Student: Which surface of the target does this minibinder cover? The target is the CRISPR-associated endoribonuclease Cas2 from Planctomycetota.

Target sequence: MRSLILIAYDISDDKRRTKIFQQLKGFGEAIQYSLFQCKLTGTERAKLRAELWEQIDHSKDRIVMIDIGPEQGRAALALDAFGQPMVDSSAHQGMLIV

Starting binder: SKEEEKKRAKKAEKQIDRTLKYFEKMQKYLKKKYPDSGEEYDKKFDKLAKELKKIIKSGDFSDPEVLQKARKLLISLAFALFDRAASN

The two are predicted to dock like this:
Amino acid sequence: MRSLILIAYDISDDKRRTKIFQQLKGFGEAIQYSLFQCKLTGTERAKLRAELWEQIDHSKDRIVMIDIGPEQGRAALALDAFGQPMVDSSAHQGMLIV
Amino acid sequence: SKEEEKKRAKKAEKQIDRTLKYFEKMQKYLKKKYPDSGEEYDKKFDKLAKELKKIIKSGDFSDPEVLQKARKLLISLAFALFDRAASN
């Protein structure tokens, strides 16, 4: 089953930002340069998360993956974010558990 | 053609409005899940959402500056949600 995933990012390095933009074009449509809308299965979402995690600088970059579910569905939505302020040691992998 | 431009502007407006509604659902979920924190980010979200709603109501989405402003507001809303979630 596919979920609607919104991806916003703030990447400090220009080359890294361009690579992430081009990668995201393989998964969905840009609403604008730093905001994508993707329809993903759980497997595709996990693959994309892993690929983005490997590419970002976890001390400088921010990526938010927002699972907003099916258009007709409702339910608790999981907020999934990469990149964390350095002051929170619980976020050492750049993943935010929500 | 002018009709094609009007169709594209309307599609963009609908997409932006739908995305705003999804972000509002996310804010409601976060407020329910974490009711004792994040008020400053909720206030920031509410201010930005109000501004975007004004643009959706009265803005001309065939104007590239209006479209760009609406999209920048969507990005700011997404990061306000992130900041609220990260504060927990």

Tutor: Mainly a face of strands, including the target's Leu6, Ala8, Leu35, Val64 and Ile66, with the binder's first and third helices lying across it. Every structure and binding effect here is computed, not measured, and may be mistaken.

Student: Take L74F, I75F and F82H. The binder's Leu74 has no steady contact, Ile75 rests on the target's Gln32, Ser34 and Leu35, and Phe82 on its Val64, Ala81 and Leu96.

Tutor: That mutant is less likely to bind, by the model, and has no reliable pose. Adjacent new rings may crowd the interface, but the changes cannot be separated.

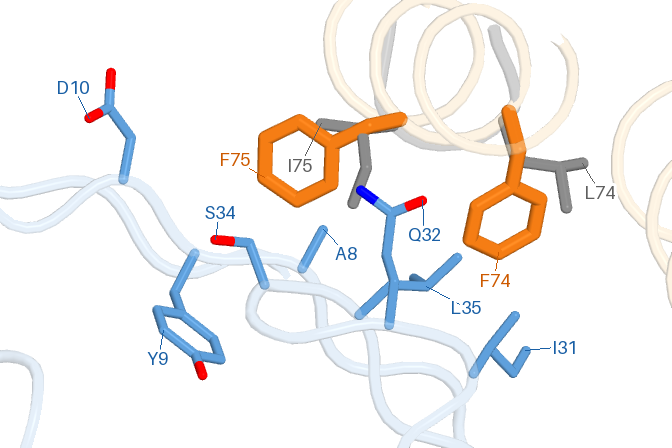
I75F and L74F laid onto the parent's pose near target Gln32, Ser34 and Leu35, with old side chains gray, new ones orange and target residues blue. Only one of the repeated predictions is pictured each time, with dashes for its possible hydrogen bonds; the description keeps to bonds found in a majority of the models.

Student: What about Y29R, E51A and R71G? Of these, only Arg71 touches the target, at Ile31 and Gln32.

Tutor: By the model, this mutant is more likely to bind, so it becomes the parent sequence. The pose shifts, Arg29 hydrogen-bonds to the backbone of target Leu77, and Gly71's backbone bonds to target Gln32. Ala51 stays uninvolved, while the binder's Asp83 gains a backbone bond with target Met86. The new bonds may help, though no single change earns the credit.

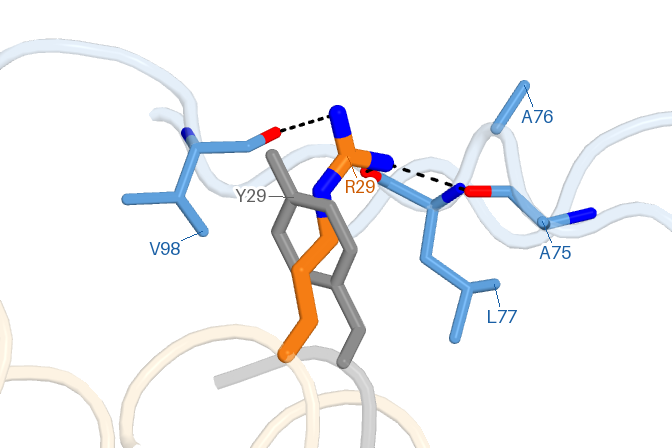
Y29R beside target Ala75, Ala76 and Leu77.

Student: And R18F, where the first helix's arginine has no lasting target contact?

Tutor: The model makes it less likely to bind. No dependable pose emerges, so contacts cannot explain why.

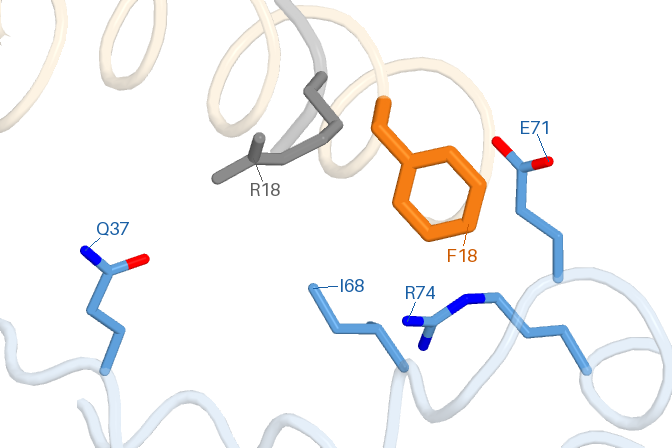
R18F near target Gln37, Ile68 and Arg74.

Student: How about R18E, M26E and R29E? Arg18 is free, Met26 lies against target residues Leu77, Ala78 and Leu79, and Arg29 bonds to that Leu77's backbone.

Tutor: Far less likely to bind, by the model, with no trustworthy pose. Glutamate probably suits the greasy patch poorly, and it cannot donate hydrogen bonds as arginine does.

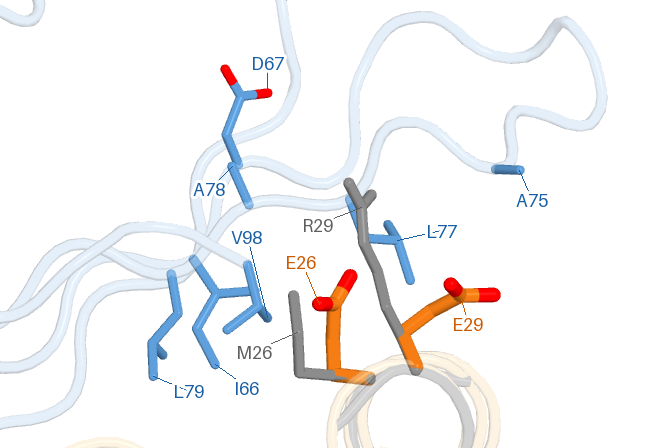
M26E and R29E laid onto the parent's pose near target Leu77, Ala78 and Leu79.

Student: Consider Q15L with A86I. Gln15 grazes the target's Glu29 and Gln37, and Ala86 sits on its Pro85.

Tutor: The predicted chance of binding is about the same, so the parent sequence stays. Leu15 meets the target's Leu4, Leu6, Ile31, Gln37 and Ile68, while Ile86 only brushes its Val87. Extra contacts need not bring a gain.

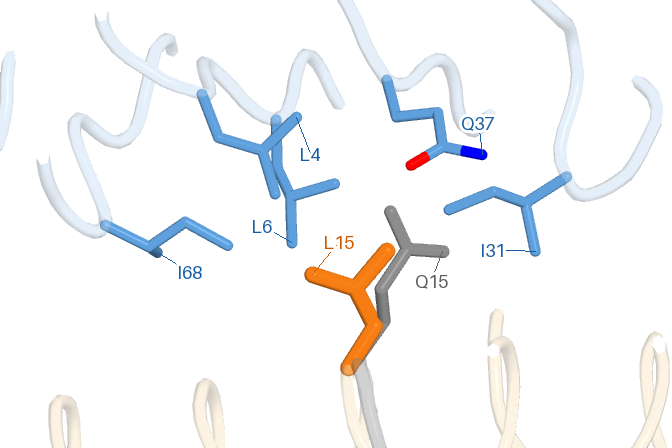
Q15L, with the old binder laid onto the new pose, near target Leu4, Leu6 and Ile31.

Student: What of K25Q, L30M and F79E? Lys25 touches target Leu77, Leu30 target Val98, and Phe79 the target's Ala8, Tyr9, Asp10, Arg62 and Val64.

Tutor: The model finds this mutant much less likely to bind and cannot place it confidently. I suspect F79E, which trades a well-seated ring for a negative charge near target Asp10, but it is not isolated.

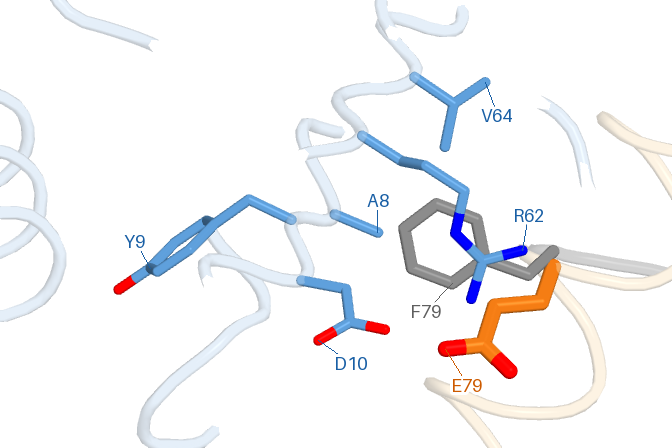
F79E laid onto the parent's pose among target Ala8, Asp10, Arg62 and Val64.

Student: And F82A alone? That third-helix ring now lies on the target's Arg62, Ala81, Gln84 and Pro85.

Tutor: It is more likely to bind, by the model, and is carried forward. Ala82 touches target Val64, although Asp83 loses its bond to target Met86. Perhaps a small nonpolar side chain lets the helix settle more comfortably.

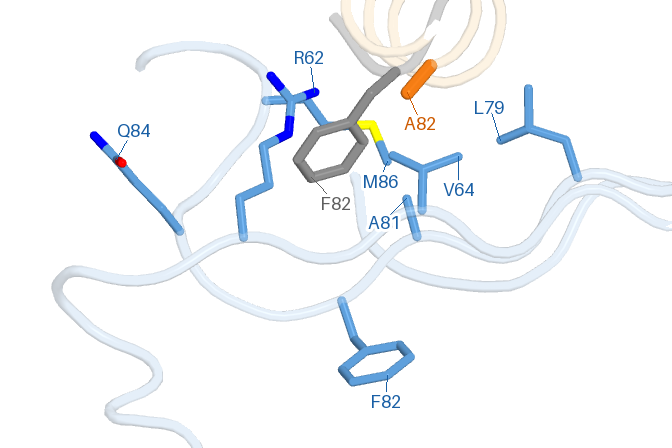
F82A near target Arg62, Val64 and Ala81.

Student: What do Q68R and A85K do? Gln68 skims target Gln32, and Ala85 skims target Leu96.

Tutor: They leave the mutant about as likely to bind, by the model, and are not kept. Arg68 finds no steady partner, while Lys85 leans on target Leu79 and bonds to its backbone, with no evident net benefit.

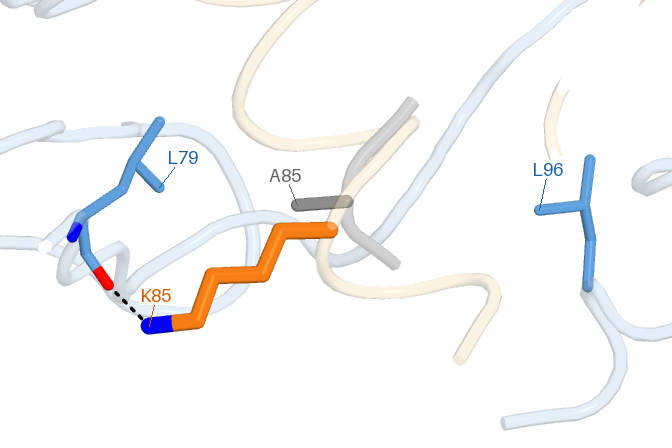
A85K near target Leu79 and Leu96.

Student: Now T19V, M26E and L74M. Thr19 grazes the target's Leu6, Ile31 and Leu35, Met26 covers its Ile66, Leu77 and Leu79, and Leu74 touches its Leu35.

Tutor: Binding becomes far less likely, by the model. In a shifted pose, Val19 meets target Leu6 and Met74 keeps target Leu35. Glu26 touches target Leu77 and bonds to its backbone, but leaves Ile66 and Leu79. Both mutants carrying M26E fare badly, suggesting that this patch needs a hydrophobic partner.

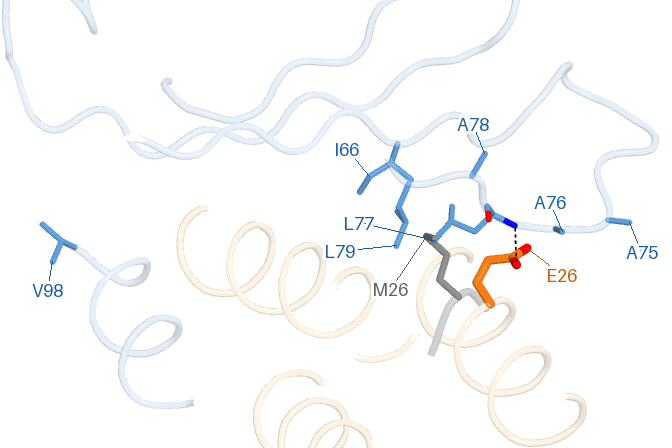
M26E beside target Ile66, Leu77 and Leu79.

Student: And D83Y with A86G? Asp83 forms a salt bridge with target Arg62, and Ala86 brushes target His92.

Tutor: The model rates this one less likely to bind. The pose moves, and Tyr83 meets the target's Pro85, Met86 and Ala91, bonding to the Met86 backbone, while Gly86 makes only glancing contacts. The salt bridge is gone and Phe79 slips off target Tyr9 and Asp10, which probably outweighs the gains.

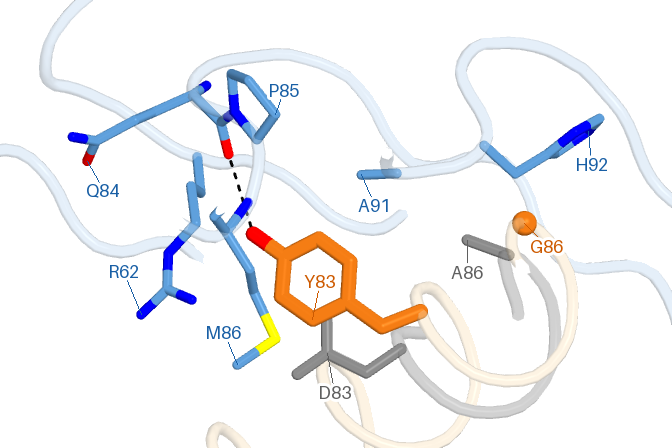
D83Y and A86G near target Arg62, Pro85, Met86 and His92.

Student: How about Y22R and Y34D? Tyr22 rests on target Ile68, and Tyr34, in a binder loop, on target Leu96.

Tutor: Modelled binding is about as likely as before, so the parent sequence stands. Arg22 keeps target Ile68 and bonds to the backbone from there to Pro70, while Asp34 loses contact. Either neither ring is essential or the effects cancel.

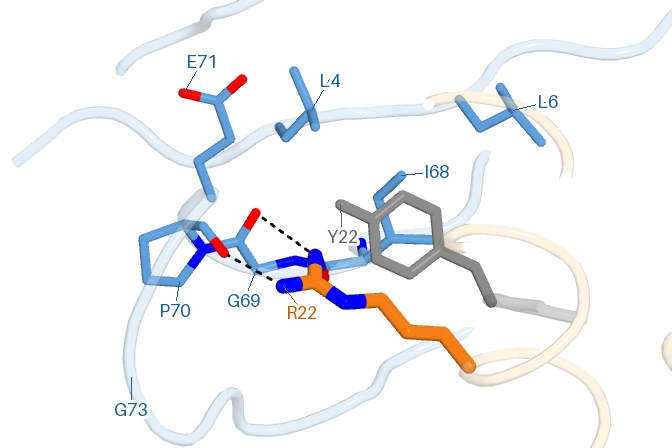
Y22R beside target Ile68, Gly69 and Pro70.

Student: What about Y41E and L67A? Tyr41, in the second helix, touches target Val87, and Leu67's backbone bonds to target Gln32.

Tutor: The model sees little difference in the chance of binding, and neither change is kept. Both new residues lack steady contacts, so the old ones seem dispensable.

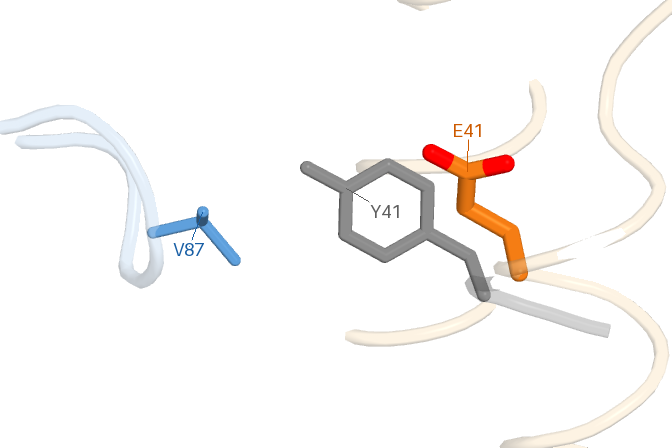
Y41E near target Val87.

Student: And K25E with L30S? Lys25 still lies on target Leu77, and Leu30 on target Val98.

Tutor: This mutant is more likely to bind, by the model, and becomes the parent sequence. Glu25 keeps target Leu77, while Ser30 lets go. The binder's Tyr22 also reaches that leucine, and Arg29 gains a bond to target Ala76's backbone. The pair may help by seating these neighbors better.

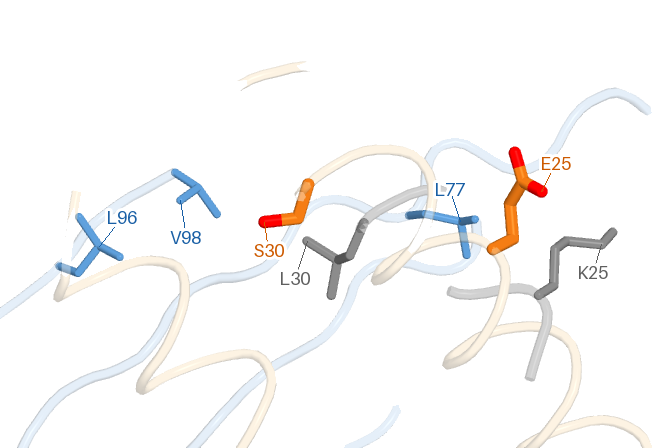
K25E and L30S near target Leu77 and Val98.

Student: Take T19R, R29S and Y41H. Thr19 grazes target Leu6 and Ile31, and Tyr41 target Asp88. Arg29 lies on the target's Leu77 and bonds to its Ala75 and Ala76 backbone.

Tutor: By the model it is much less likely to bind, and no convincing pose appears. Serine is probably too short for those bonds, and Arg19 would bring charge to a hydrophobic spot.

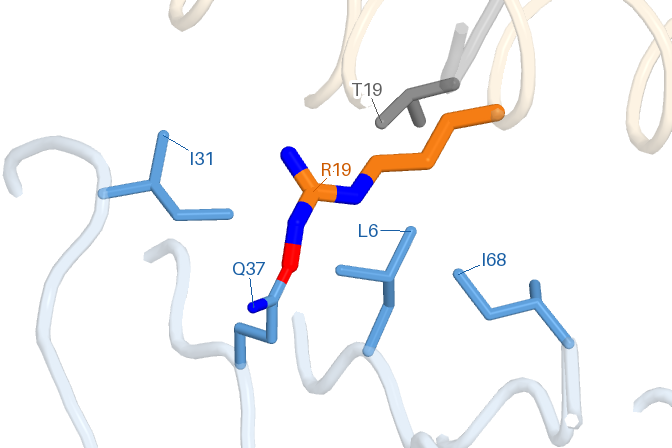
T19R near target Leu6, Ile31 and Gln37.

Student: What of E40N, A78F and A85Y? Glu40 sits near the like-charged target Asp88. Ala78 lightly touches the target's Ala8, Val64, Ile66 and Leu79, and Ala85 its Leu96.

Tutor: Far less likely to bind, the model says. Asn40 has no steady contact, Tyr85 meets target Leu79, and Phe78 presses on the target's Leu6, Ile7, Ala8, Leu35, Val64 and Ile66. The binder's Ile75 loses target Ala8, so the ring may be wedging into too tight a space.

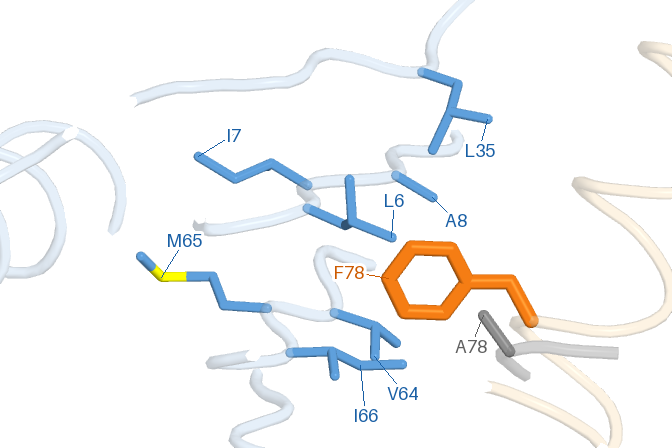
A78F among target Leu6, Ala8, Leu35, Val64 and Ile66.

Student: And T19I with Q68D? Thr19 only skims target Leu6 and Ile31, and Gln68 now has no steady partner.

Tutor: The model finds it more likely to bind, and both changes join the parent sequence. Ile19 nestles against target Leu6, and Asp68 hydrogen-bonds to target Gln32. Each plausibly matches its neighbor's chemistry, but their shares are unknown.

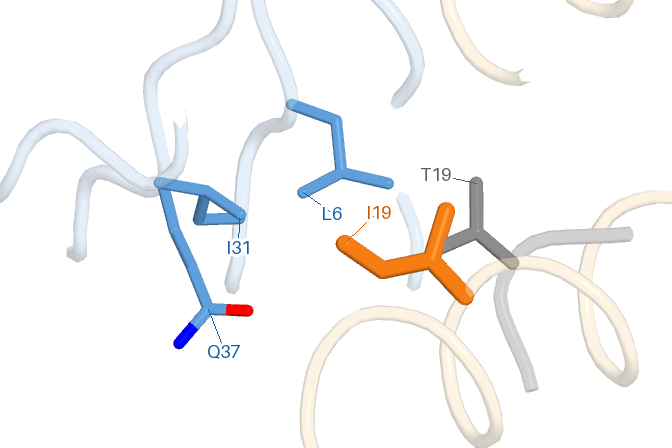
T19I near target Leu6, Ile31 and Gln37.

Student: How about F23L and A82N? Phe23 covers the target's Leu6 and Ile66, and Ala82 now touches its Leu79.

Tutor: That mutant is far less likely to bind, by the model. The pose shifts, Leu23 scarcely reaches target Ile66, Asn82 merely brushes the target's Arg62, Gly94 and Leu96, and Asp68 loses its bond. Weaker hydrophobic packing on both helices is the likely cause.

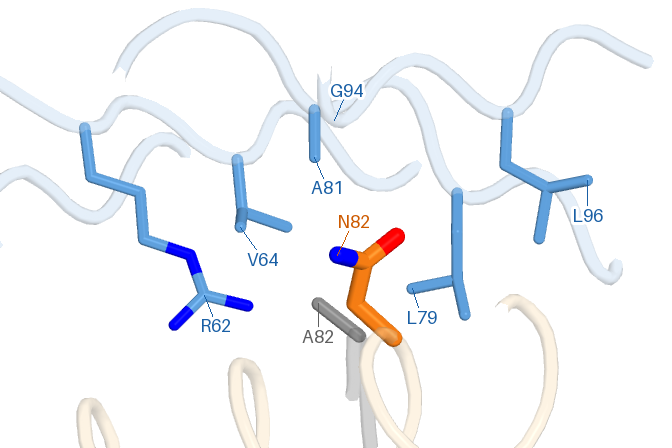
A82N near target Arg62, Val64 and Leu79.

Student: What about Q15I and Y22I? Gln15 grazes the target's Glu29, Ile31 and Gln37, and Tyr22 rests on its Ile68.

Tutor: It is about equally likely to bind, by the model, and is not kept. Ile15 meets target Ile31, and Ile22 holds target Ile68. Both positions again look tolerant.

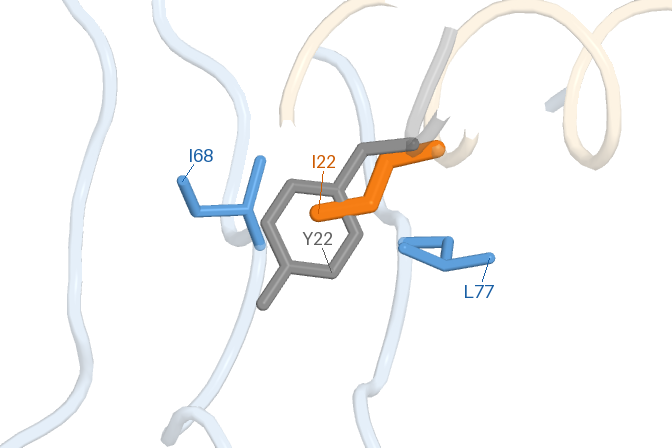
Y22I near target Ile68 and Leu77.

Student: And R18F on this parent sequence, where Arg18 still has no steady contact?

Tutor: Again the model makes it less likely to bind. Phe18 only skims target Ile68, and Glu25 loses target Leu77. Arginine may favor the helix or the overall charge, but the contacts do not settle it.

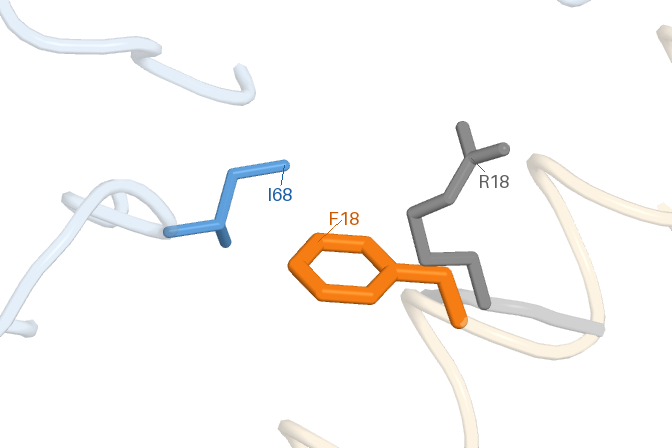
R18F near target Ile68.

Student: Which design comes out best, then?

Tutor: The one carrying T19I, K25E, Y29R, L30S, E51A, Q68D, R71G and F82A. By the model it is far more likely to bind than the start, and its interface is confidently predicted.

Final binder: SKEEEKKRAKKAEKQIDRILKYFEEMQKRSKKKYPDSGEEYDKKFDKLAKALKKIIKSGDFSDPEVLDKAGKLLISLAFALADRAASN

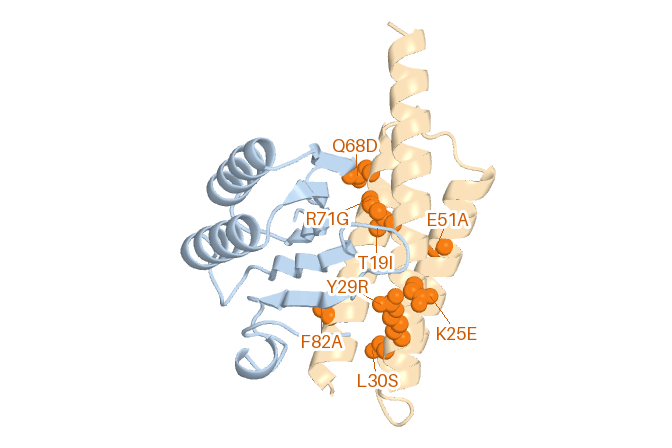
The final complex, with the target pale blue, the binder pale orange and side chains that differ from the start as orange spheres.

Student: So what does this target want from a binder?

Tutor: The predictions favor hydrophobic side chains over its strands. On the binder's first helix, Ile19, Phe23 and Met26 cover the target's Leu6, Ile66, Leu77 and Leu79. On the third, Leu74 and Ile75 meet target Leu35, and Phe79 spans target Ala8 to Asp10, Arg62 and Val64.

Around that core they favor polar partners: Arg29 for the target's Ala75 and Ala76 backbone, Asp68 for its Gln32, and Asp83 for its Arg62. Binder positions 15 and 22 seem flexible, while 78 and 82 appear best as alanine. The predictions argue against charge at binder positions 19, 26 and 79, phenylalanine at 18, and added bulk where the helix already sits close, though most of these lessons come from changes made together.